# Swapping nanobody residues against a Saccharophagus degradans carrier domain-containing protein

The target was a carrier domain-containing protein from Saccharophagus degradans: MSEEIKEVVAEIFIEVFEWDTLPPVESIDQSTISNWDSMKQLSLVTAIESEFEIAFSLDTAIAITSFNKAVEAVVAHLA

The starting binder was this nanobody, numbered sequentially along its chain: QVQLQESGGGLVQAGGSLRLSCAASGSPVSTNPFGWYRQAPGKEREFVAGIGILGSTNYADSVKGRFTISRDNAKNTVYLQMNSLKPEDTAVYYCAVLKRSRGASWIPSESDAEYWGQGTQVTVSS

In silico complex, binder last:
Amino acid sequence: MSEEIKEVVAEIFIEVFEWDTLPPVESIDQSTISNWDSMKQLSLVTAIESEFEIAFSLDTAIAITSFNKAVEAVVAHLA
Amino acid sequence: QVQLQESGGGLVQAGGSLRLSCAASGSPVSTNPFGWYRQAPGKEREFVAGIGILGSTNYADSVKGRFTISRDNAKNTVYLQMNSLKPEDTAVYYCAVLKRSRGASWIPSESDAEYWGQGTQVTVSS
Repeated sequence: MSEEIKEVVAEIFIEVFEWDTLPPVESIDQSTISNWDSMKQLSLVTAIESEFEIAFSLDTAIAITSFNKAVEAVVAHLA
Repeated sequence: QVQLQESGGGLVQAGGSLRLSCAASGSPVSTNPFGWYRQAPGKEREFVAGIGILGSTNYADSVKGRFTISRDNAKNTVYLQMNSLKPEDTAVYYCAVLKRSRGASWIPSESDAEYWGQGTQVTVSS
């Protein structure tokens, strides 16, 4: 379950940020990724919600600021 | 344009081994999930093995412990190592690029394949 969620979340990050190569997942963080602005945040949250068929609260959506936080949010919502 | 070229098929005795290769162009193996499928005469194409962009692997029950999927990002190639081959493994083997964002289904299926190779024949004789 968690490994499959991580694979899908990684696919979403590649799609939203239009990366040709996936950075190490531990480096995928809003403080590190310079083009992670409000538009990218909205795109990321929307794509995750669509893919997993969930609706995040505003507080959860704001907190999705890294790869690990994205995975945690999905795992918590599907639990 | 995505192109997939399988190679490594052939005739092998039961108990033997083969290594299939899938050379990809237009779709990086490092950022796209890939899978191997097979189709025996008169049967539906079936999932054999898959590899995700983080390197997670998945196998059909019939091949677990005997087949290993892997990739080489530098060569943009996906491999299927097939050991302890049985006559029932006889089939045309296809490499496929799988869709990203496969909906609620995280287990690869034929409907998830976006691009297919031409196939390579594997024949296992007794």

Every structure and binding outcome here was computed, and none was measured.

## CDR2 and the neighbouring loops

Swapping the binder's serine 30 to lysine and serine 56 to arginine resulted in a predicted loss of binding. In CDR2, Ser56 had made side-chain and backbone hydrogen bonds to target Glu7. The binder now sat differently, with Arg56 against target Glu15 and Glu18 and forming a salt bridge to Asp20, while Lys30 in CDR1 only grazed target Glu51. The new arrangement apparently did not repay the loss of the old, and the starting nanobody remained the working design.

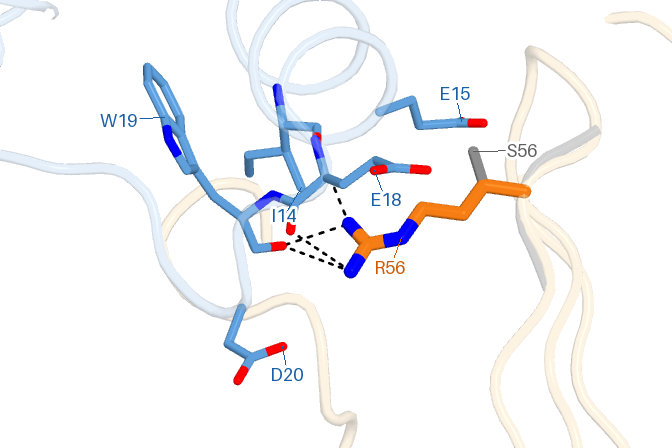
Serine 56 to arginine near target Glu15, Glu18, Trp19 and Asp20, with the old binder laid onto the new pose (old side chain gray, new orange, target blue). Here and below, any dashes link polar atoms that lie close in one sampled model; the discussion ignores those that don't recur across predictions.

With leucine 54 to glutamine and serine 101 to proline in place, the binder was predicted to fall far short of the working design. Leu54 had rested on target Lys6, Glu7 and Ala10, and Ser101 in CDR3 had made a backbone hydrogen bond to target Glu11. No reliable complex emerged, perhaps because glutamine is more polar than leucine and proline lacks a backbone NH.

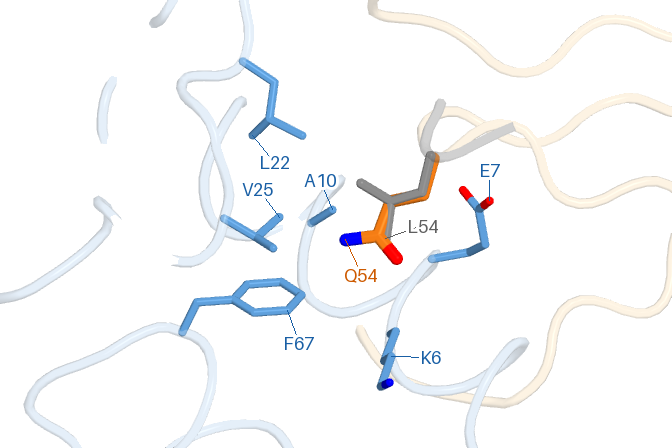
Leucine 54 to glutamine, overlaid on the earlier pose, near target Lys6, Glu7 and Ala10.

A design with serine 30 to alanine, isoleucine 53 to phenylalanine and serine 101 to threonine was modelled as a much weaker binder. Ser30 had no steady partner, but Ile53 had lain against target Ala10, Glu11 and Ile14. A ring may have been too bulky there, though the variant could not be placed with enough confidence to tell.

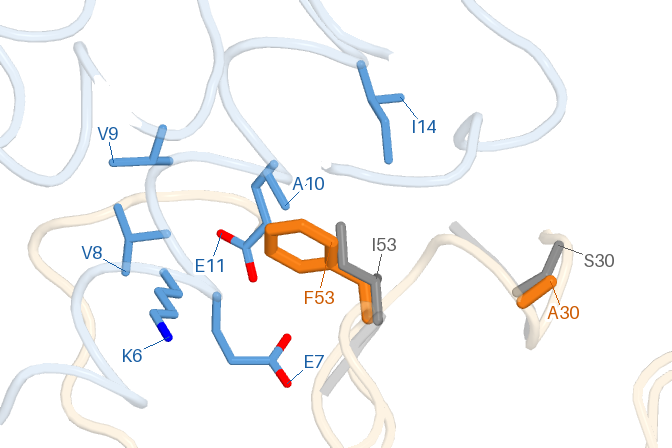
Isoleucine 53 to phenylalanine and serine 30 to alanine, overlaid on the earlier pose, with target Ala10, Glu11 and Ile14.

## CDR2 and CDR3 along the target's helices

When the binder carried isoleucine 53 to valine and glycine 103 to phenylalanine, its predicted affinity rose. Val53 kept isoleucine's contacts. In CDR3, Phe103 retained glycine's backbone hydrogen bond to target Glu51 and added packing against target Phe52 and Leu78. Covering those hydrophobic residues plausibly helped, although neither swap was tried alone. Both entered the working design.

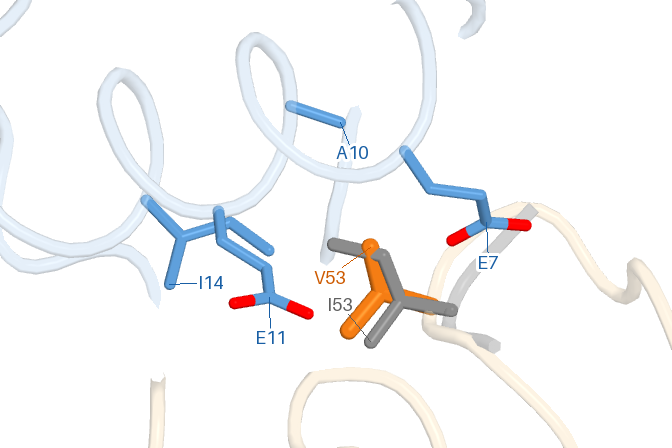
Isoleucine 53 to valine beside target Glu7, Ala10, Glu11 and Ile14.

Valine 53 to glutamate with phenylalanine 103 to leucine made what was expected to be a far poorer binder. There was no trustworthy pose to inspect. Glutamate may have been repelled by target Glu7 and Glu11, and leucine offered less surface to target Phe52 and Leu78.

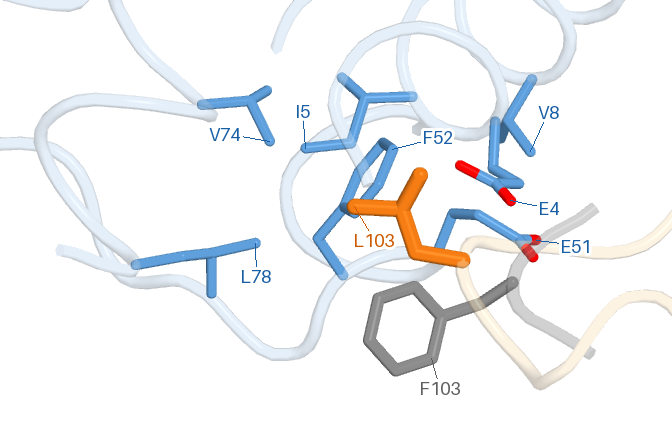
Phenylalanine 103 to leucine, overlaid on the earlier pose, near target Val8, Phe52 and Leu78.

Given glycine 52 to arginine and serine 101 to leucine, the nanobody was predicted to bind better. Gly52 had only brushed target Glu7, whereas Arg52 lay against it and formed a salt bridge to Glu11, a sensible match for this acidic helix. Leu101 restored a backbone hydrogen bond to target Glu11 that Ser101 had by then lost. Both swaps were carried forward, although Val53 lost contact with target Ala10 and Phe103 lost its bond to target Glu51.

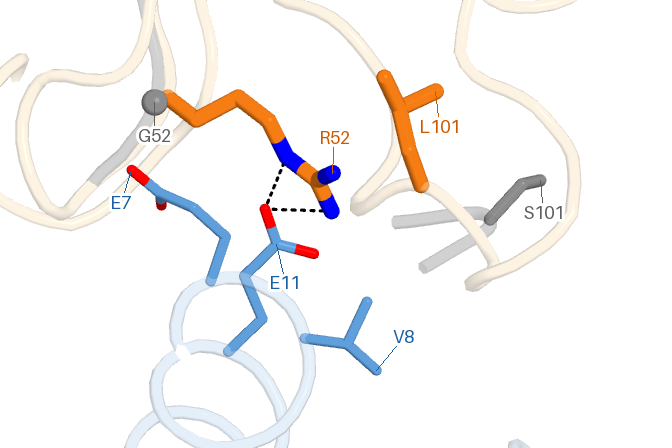
Glycine 52 to arginine and serine 101 to leucine, with target Glu7, Val8 and Glu11.

Taking on arginine 52 to glycine, valine 53 to isoleucine and tryptophan 106 to glycine brought a large loss of computed binding. The salt bridge to target Glu11 vanished, as did the hydrogen bond and packing between CDR3's Trp106 and target Glu4. Ile53 reached target Ala10 again, but that apparently could not make up for stripping away two large side chains.

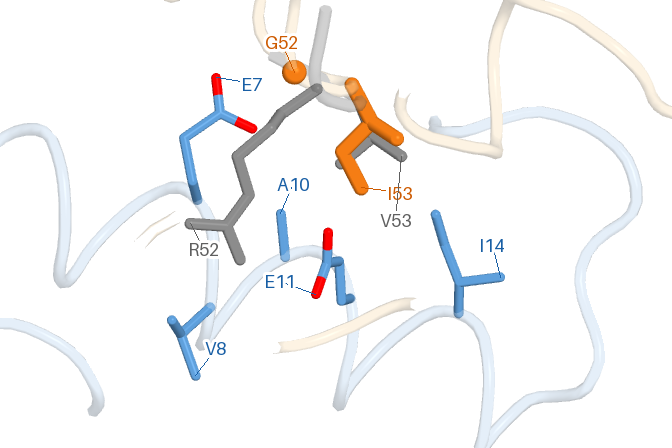
Valine 53 to isoleucine and arginine 52 to glycine, with target Glu7, Ala10, Glu11 and Ile14.

With threonine 31 to leucine, arginine 52 to serine and tryptophan 106 to tyrosine, the binder was predicted to underperform the working design by a wide margin. In CDR1, Leu31 kept threonine's packing but had no hydroxyl to bond to the backbone of target Asp20. Ser52 touched target Glu7 without bridging to Glu11, and Tyr106 touched target Glu4 without a hydrogen bond. Packing alone seemed a poor substitute for these polar contacts.

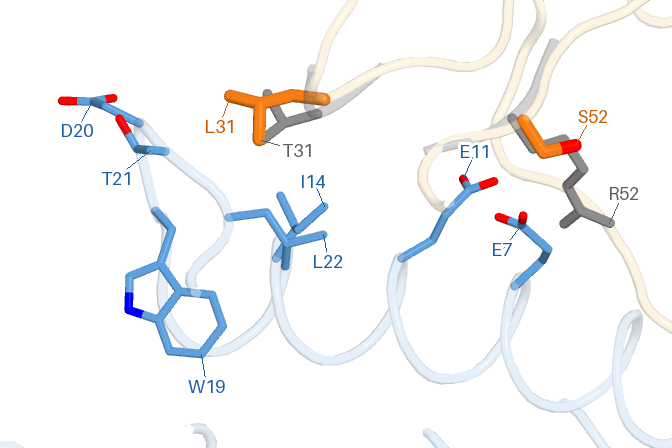
Threonine 31 to leucine and arginine 52 to serine, with target Glu7, Glu11, Ile14 and Asp20.

## CDR3 near the target's N-terminus

The variant with phenylalanine 103 to glycine and tryptophan 106 to tyrosine was computed to be much weaker than the working design. Gly103 regained the backbone hydrogen bond to target Glu51, but Tyr106 let go of target Glu4, and Val53 no longer lay against target Glu11. Phe103 had been touching the target only lightly at this stage, so the contacts did not fully explain the size of the drop.

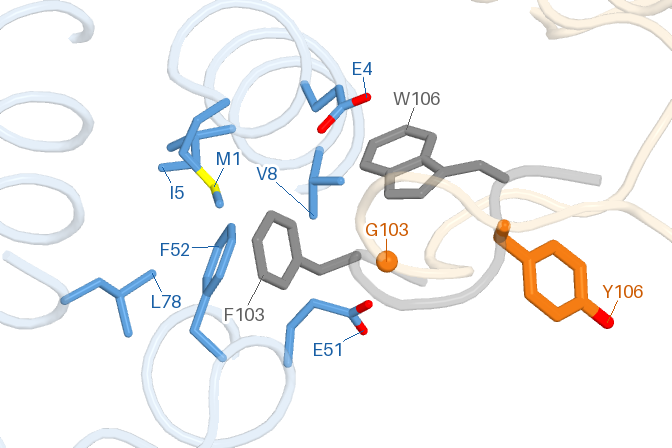
Phenylalanine 103 to glycine and tryptophan 106 to tyrosine, with target Glu4, Glu51, Phe52 and Leu78.

Once the binder carried proline 33 to threonine, alanine 104 to arginine and tryptophan 106 to tyrosine, its modelled affinity rose. In CDR1, Thr33 hydrogen-bonded to target Glu11, which proline had scarcely reached. Arg104 made a backbone hydrogen bond to target Glu4, where alanine had no lasting contact, and its charge may have suited the acidic surroundings. Tyr106 gave up tryptophan's hold on target Glu4.

Elsewhere, binder Ser56 gained a hydrogen bond to target Glu3 and binder Arg100 a salt bridge to target Glu51, while Leu101 lost its backbone bond. Phe103 now nestled among target Met1, Ile5, Val8, Phe52 and Leu78. All three swaps joined the working design, with no way to divide the credit. Tyr106 had also appeared in two losing designs, a reminder that a group's outcome says little about each member.

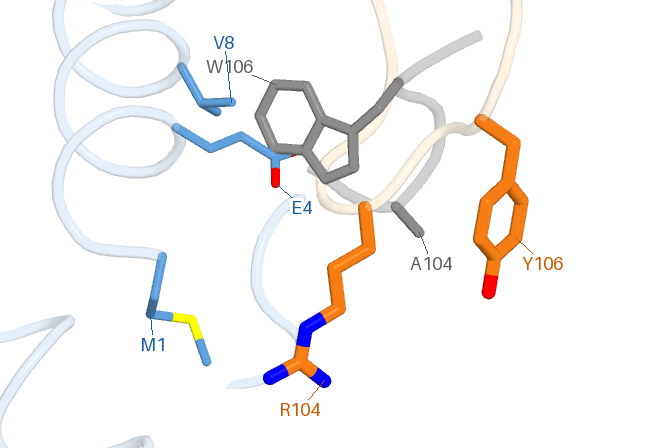
Alanine 104 to arginine and tryptophan 106 to tyrosine, with target Met1, Glu4 and Val8.

Threonine 33 to phenylalanine with phenylalanine 103 to alanine gave a far poorer predicted binder. Its placement was uncertain, but Phe33 lacked the hydroxyl that had suited target Glu11, and Ala103 was probably too small to cover the target's hydrophobic patch.

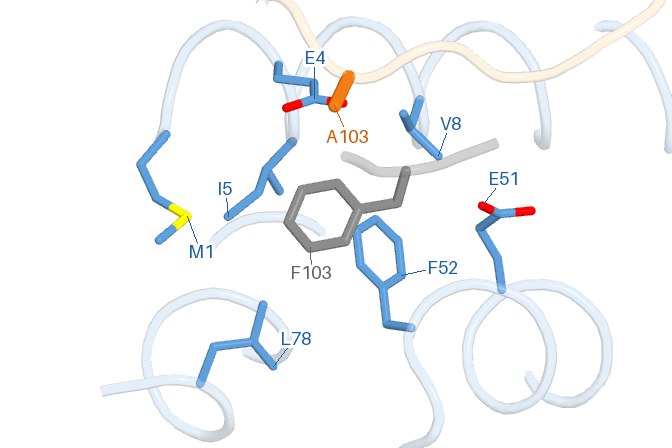
Phenylalanine 103 to alanine, overlaid on the earlier pose, near target Ile5, Val8, Phe52 and Leu78.

## The acidic face of the target's first helix

Given serine 56 to lysine and arginine 104 to threonine, the nanobody was expected to bind far worse. Lys56 formed a salt bridge to target Glu4 but lost serine's side-chain hydrogen bonds to target Glu3 and Glu7. Thr104 dropped arginine's backbone bond to target Glu4. As in the Arg56 design, a new salt bridge did not guarantee a gain.

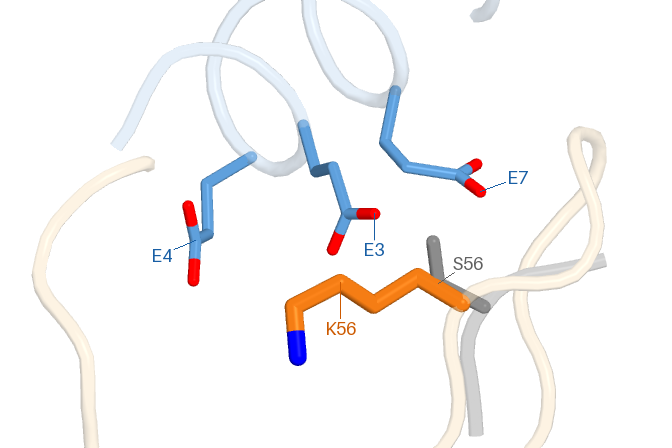
Serine 56 to lysine beside target Glu3, Glu4 and Glu7.

Swapping leucine 54 to threonine and arginine 100 to glycine resulted in a steep loss of predicted binding. Arg100 had formed salt bridges to target Glu15 and Glu51, which glycine could not supply, and threonine offered less nonpolar surface to target Lys6 and Ala10. Without a dependable model of the complex, either remained a possible cause.

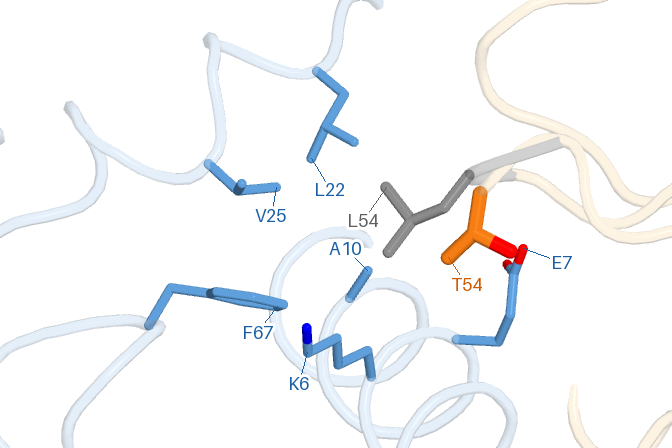
Leucine 54 to threonine, overlaid on the earlier pose, near target Lys6, Glu7 and Ala10.

With leucine 54 to phenylalanine and arginine 100 to valine in place, the binder trailed the working design badly in the predictions. Again no convincing pose was found. Valine could not pair with the target's glutamates, and a larger hydrophobic residue at binder position 54 either failed to compensate or added to the damage.

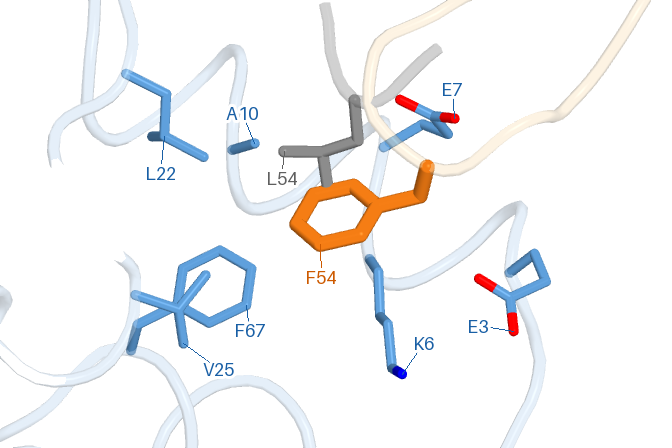
Leucine 54 to phenylalanine near target Lys6, Ala10, Val25 and Phe67.

## CDR1 and the target's Asp20 loop

A design with threonine 31 to lysine and arginine 104 to lysine was modelled as much weaker. Thr31 had fitted against target Ile14, Asp20, Thr21 and Leu22, where a long, charged side chain may have sat poorly. Lys104 preserved arginine's charge, but with no reliable pose, the fate of the bond to target Glu4 was unknown.

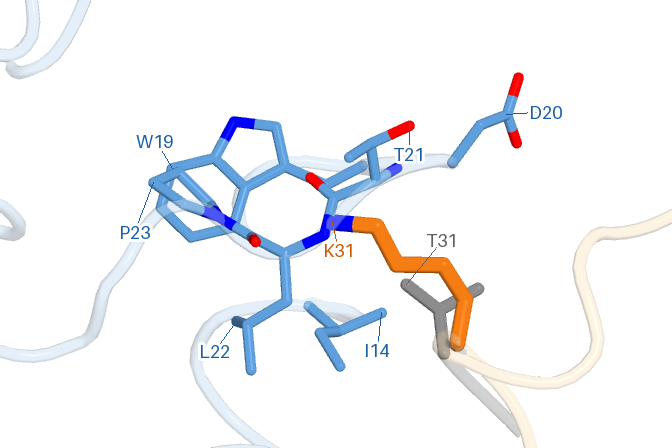
Threonine 31 to lysine, overlaid on the earlier pose, near target Ile14, Asp20, Thr21 and Leu22.

When the binder carried threonine 31 to leucine and phenylalanine 103 to tryptophan, its computed affinity fell. Leu31 again kept the packing but lost the hydrogen bond to target Asp20. Trp103 still covered target Ile5, Val8, Phe52 and Leu78 but no longer Met1 or Glu4, and binder Arg104 lost its backbone bond. Keeping an aromatic ring may have limited the decline.

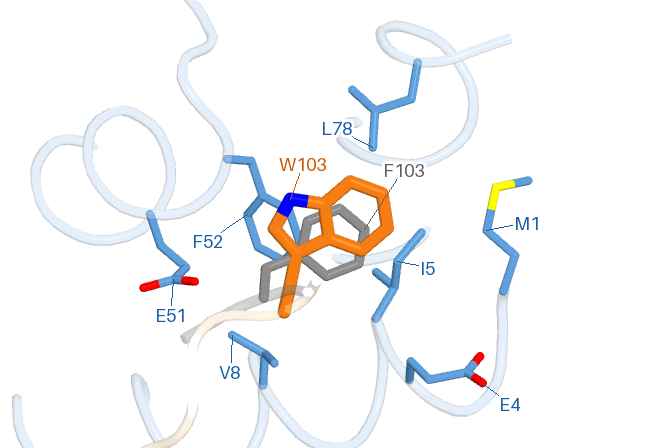
Phenylalanine 103 to tryptophan among target Ile5, Val8, Phe52 and Leu78.

## The whole interface

The best design combined proline 33 to threonine, glycine 52 to arginine, isoleucine 53 to valine, serine 101 to leucine, glycine 103 to phenylalanine, alanine 104 to arginine and tryptophan 106 to tyrosine. It was predicted to bind far better than the starting nanobody, through a confidently modelled interface.

Its sequence was: QVQLQESGGGLVQAGGSLRLSCAASGSPVSTNTFGWYRQAPGKEREFVAGIRVLGSTNYADSVKGRFTISRDNAKNTVYLQMNSLKPEDTAVYYCAVLKRLRFRSYIPSESDAEYWGQGTQVTVSS

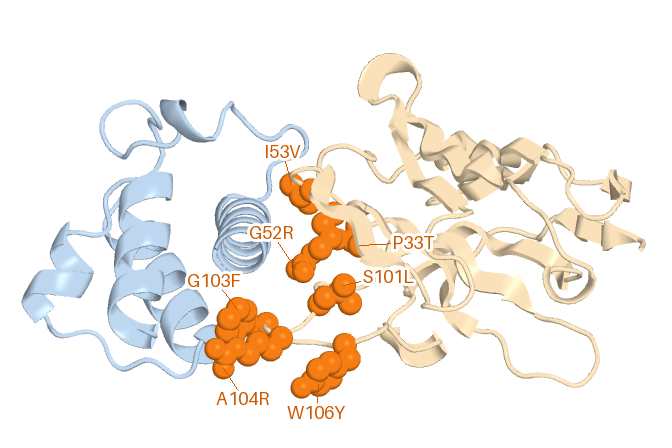
The final complex, with the target pale blue, the binder pale orange and side chains that differ from the start as orange spheres.

The predictions favored a binder that met the target's glutamates with well-placed arginines and small hydroxyl side chains. Binder Arg52 and Thr33 engaged target Glu11, binder Arg100 bridged target Glu15 and Glu51, and binder Ser56 bonded to target Glu3 and Glu7. Backbone hydrogen bonds tied binder positions 53 to 56 to target Glu7, and Arg104 to target Glu4.

For packing, they favored aliphatic residues at binder positions 53 and 54, phenylalanine at 103 for the patch around target Phe52 and Leu78, and threonine at 31 for the target's Asp20 loop. The binder changes to avoid, though all were seen only in combination, were removing Arg52 or Arg100, putting a long basic residue at 31 or 56, an acid at 53, a polar residue at 54 or an aromatic ring at 33, 53 or 54, and shrinking Phe103.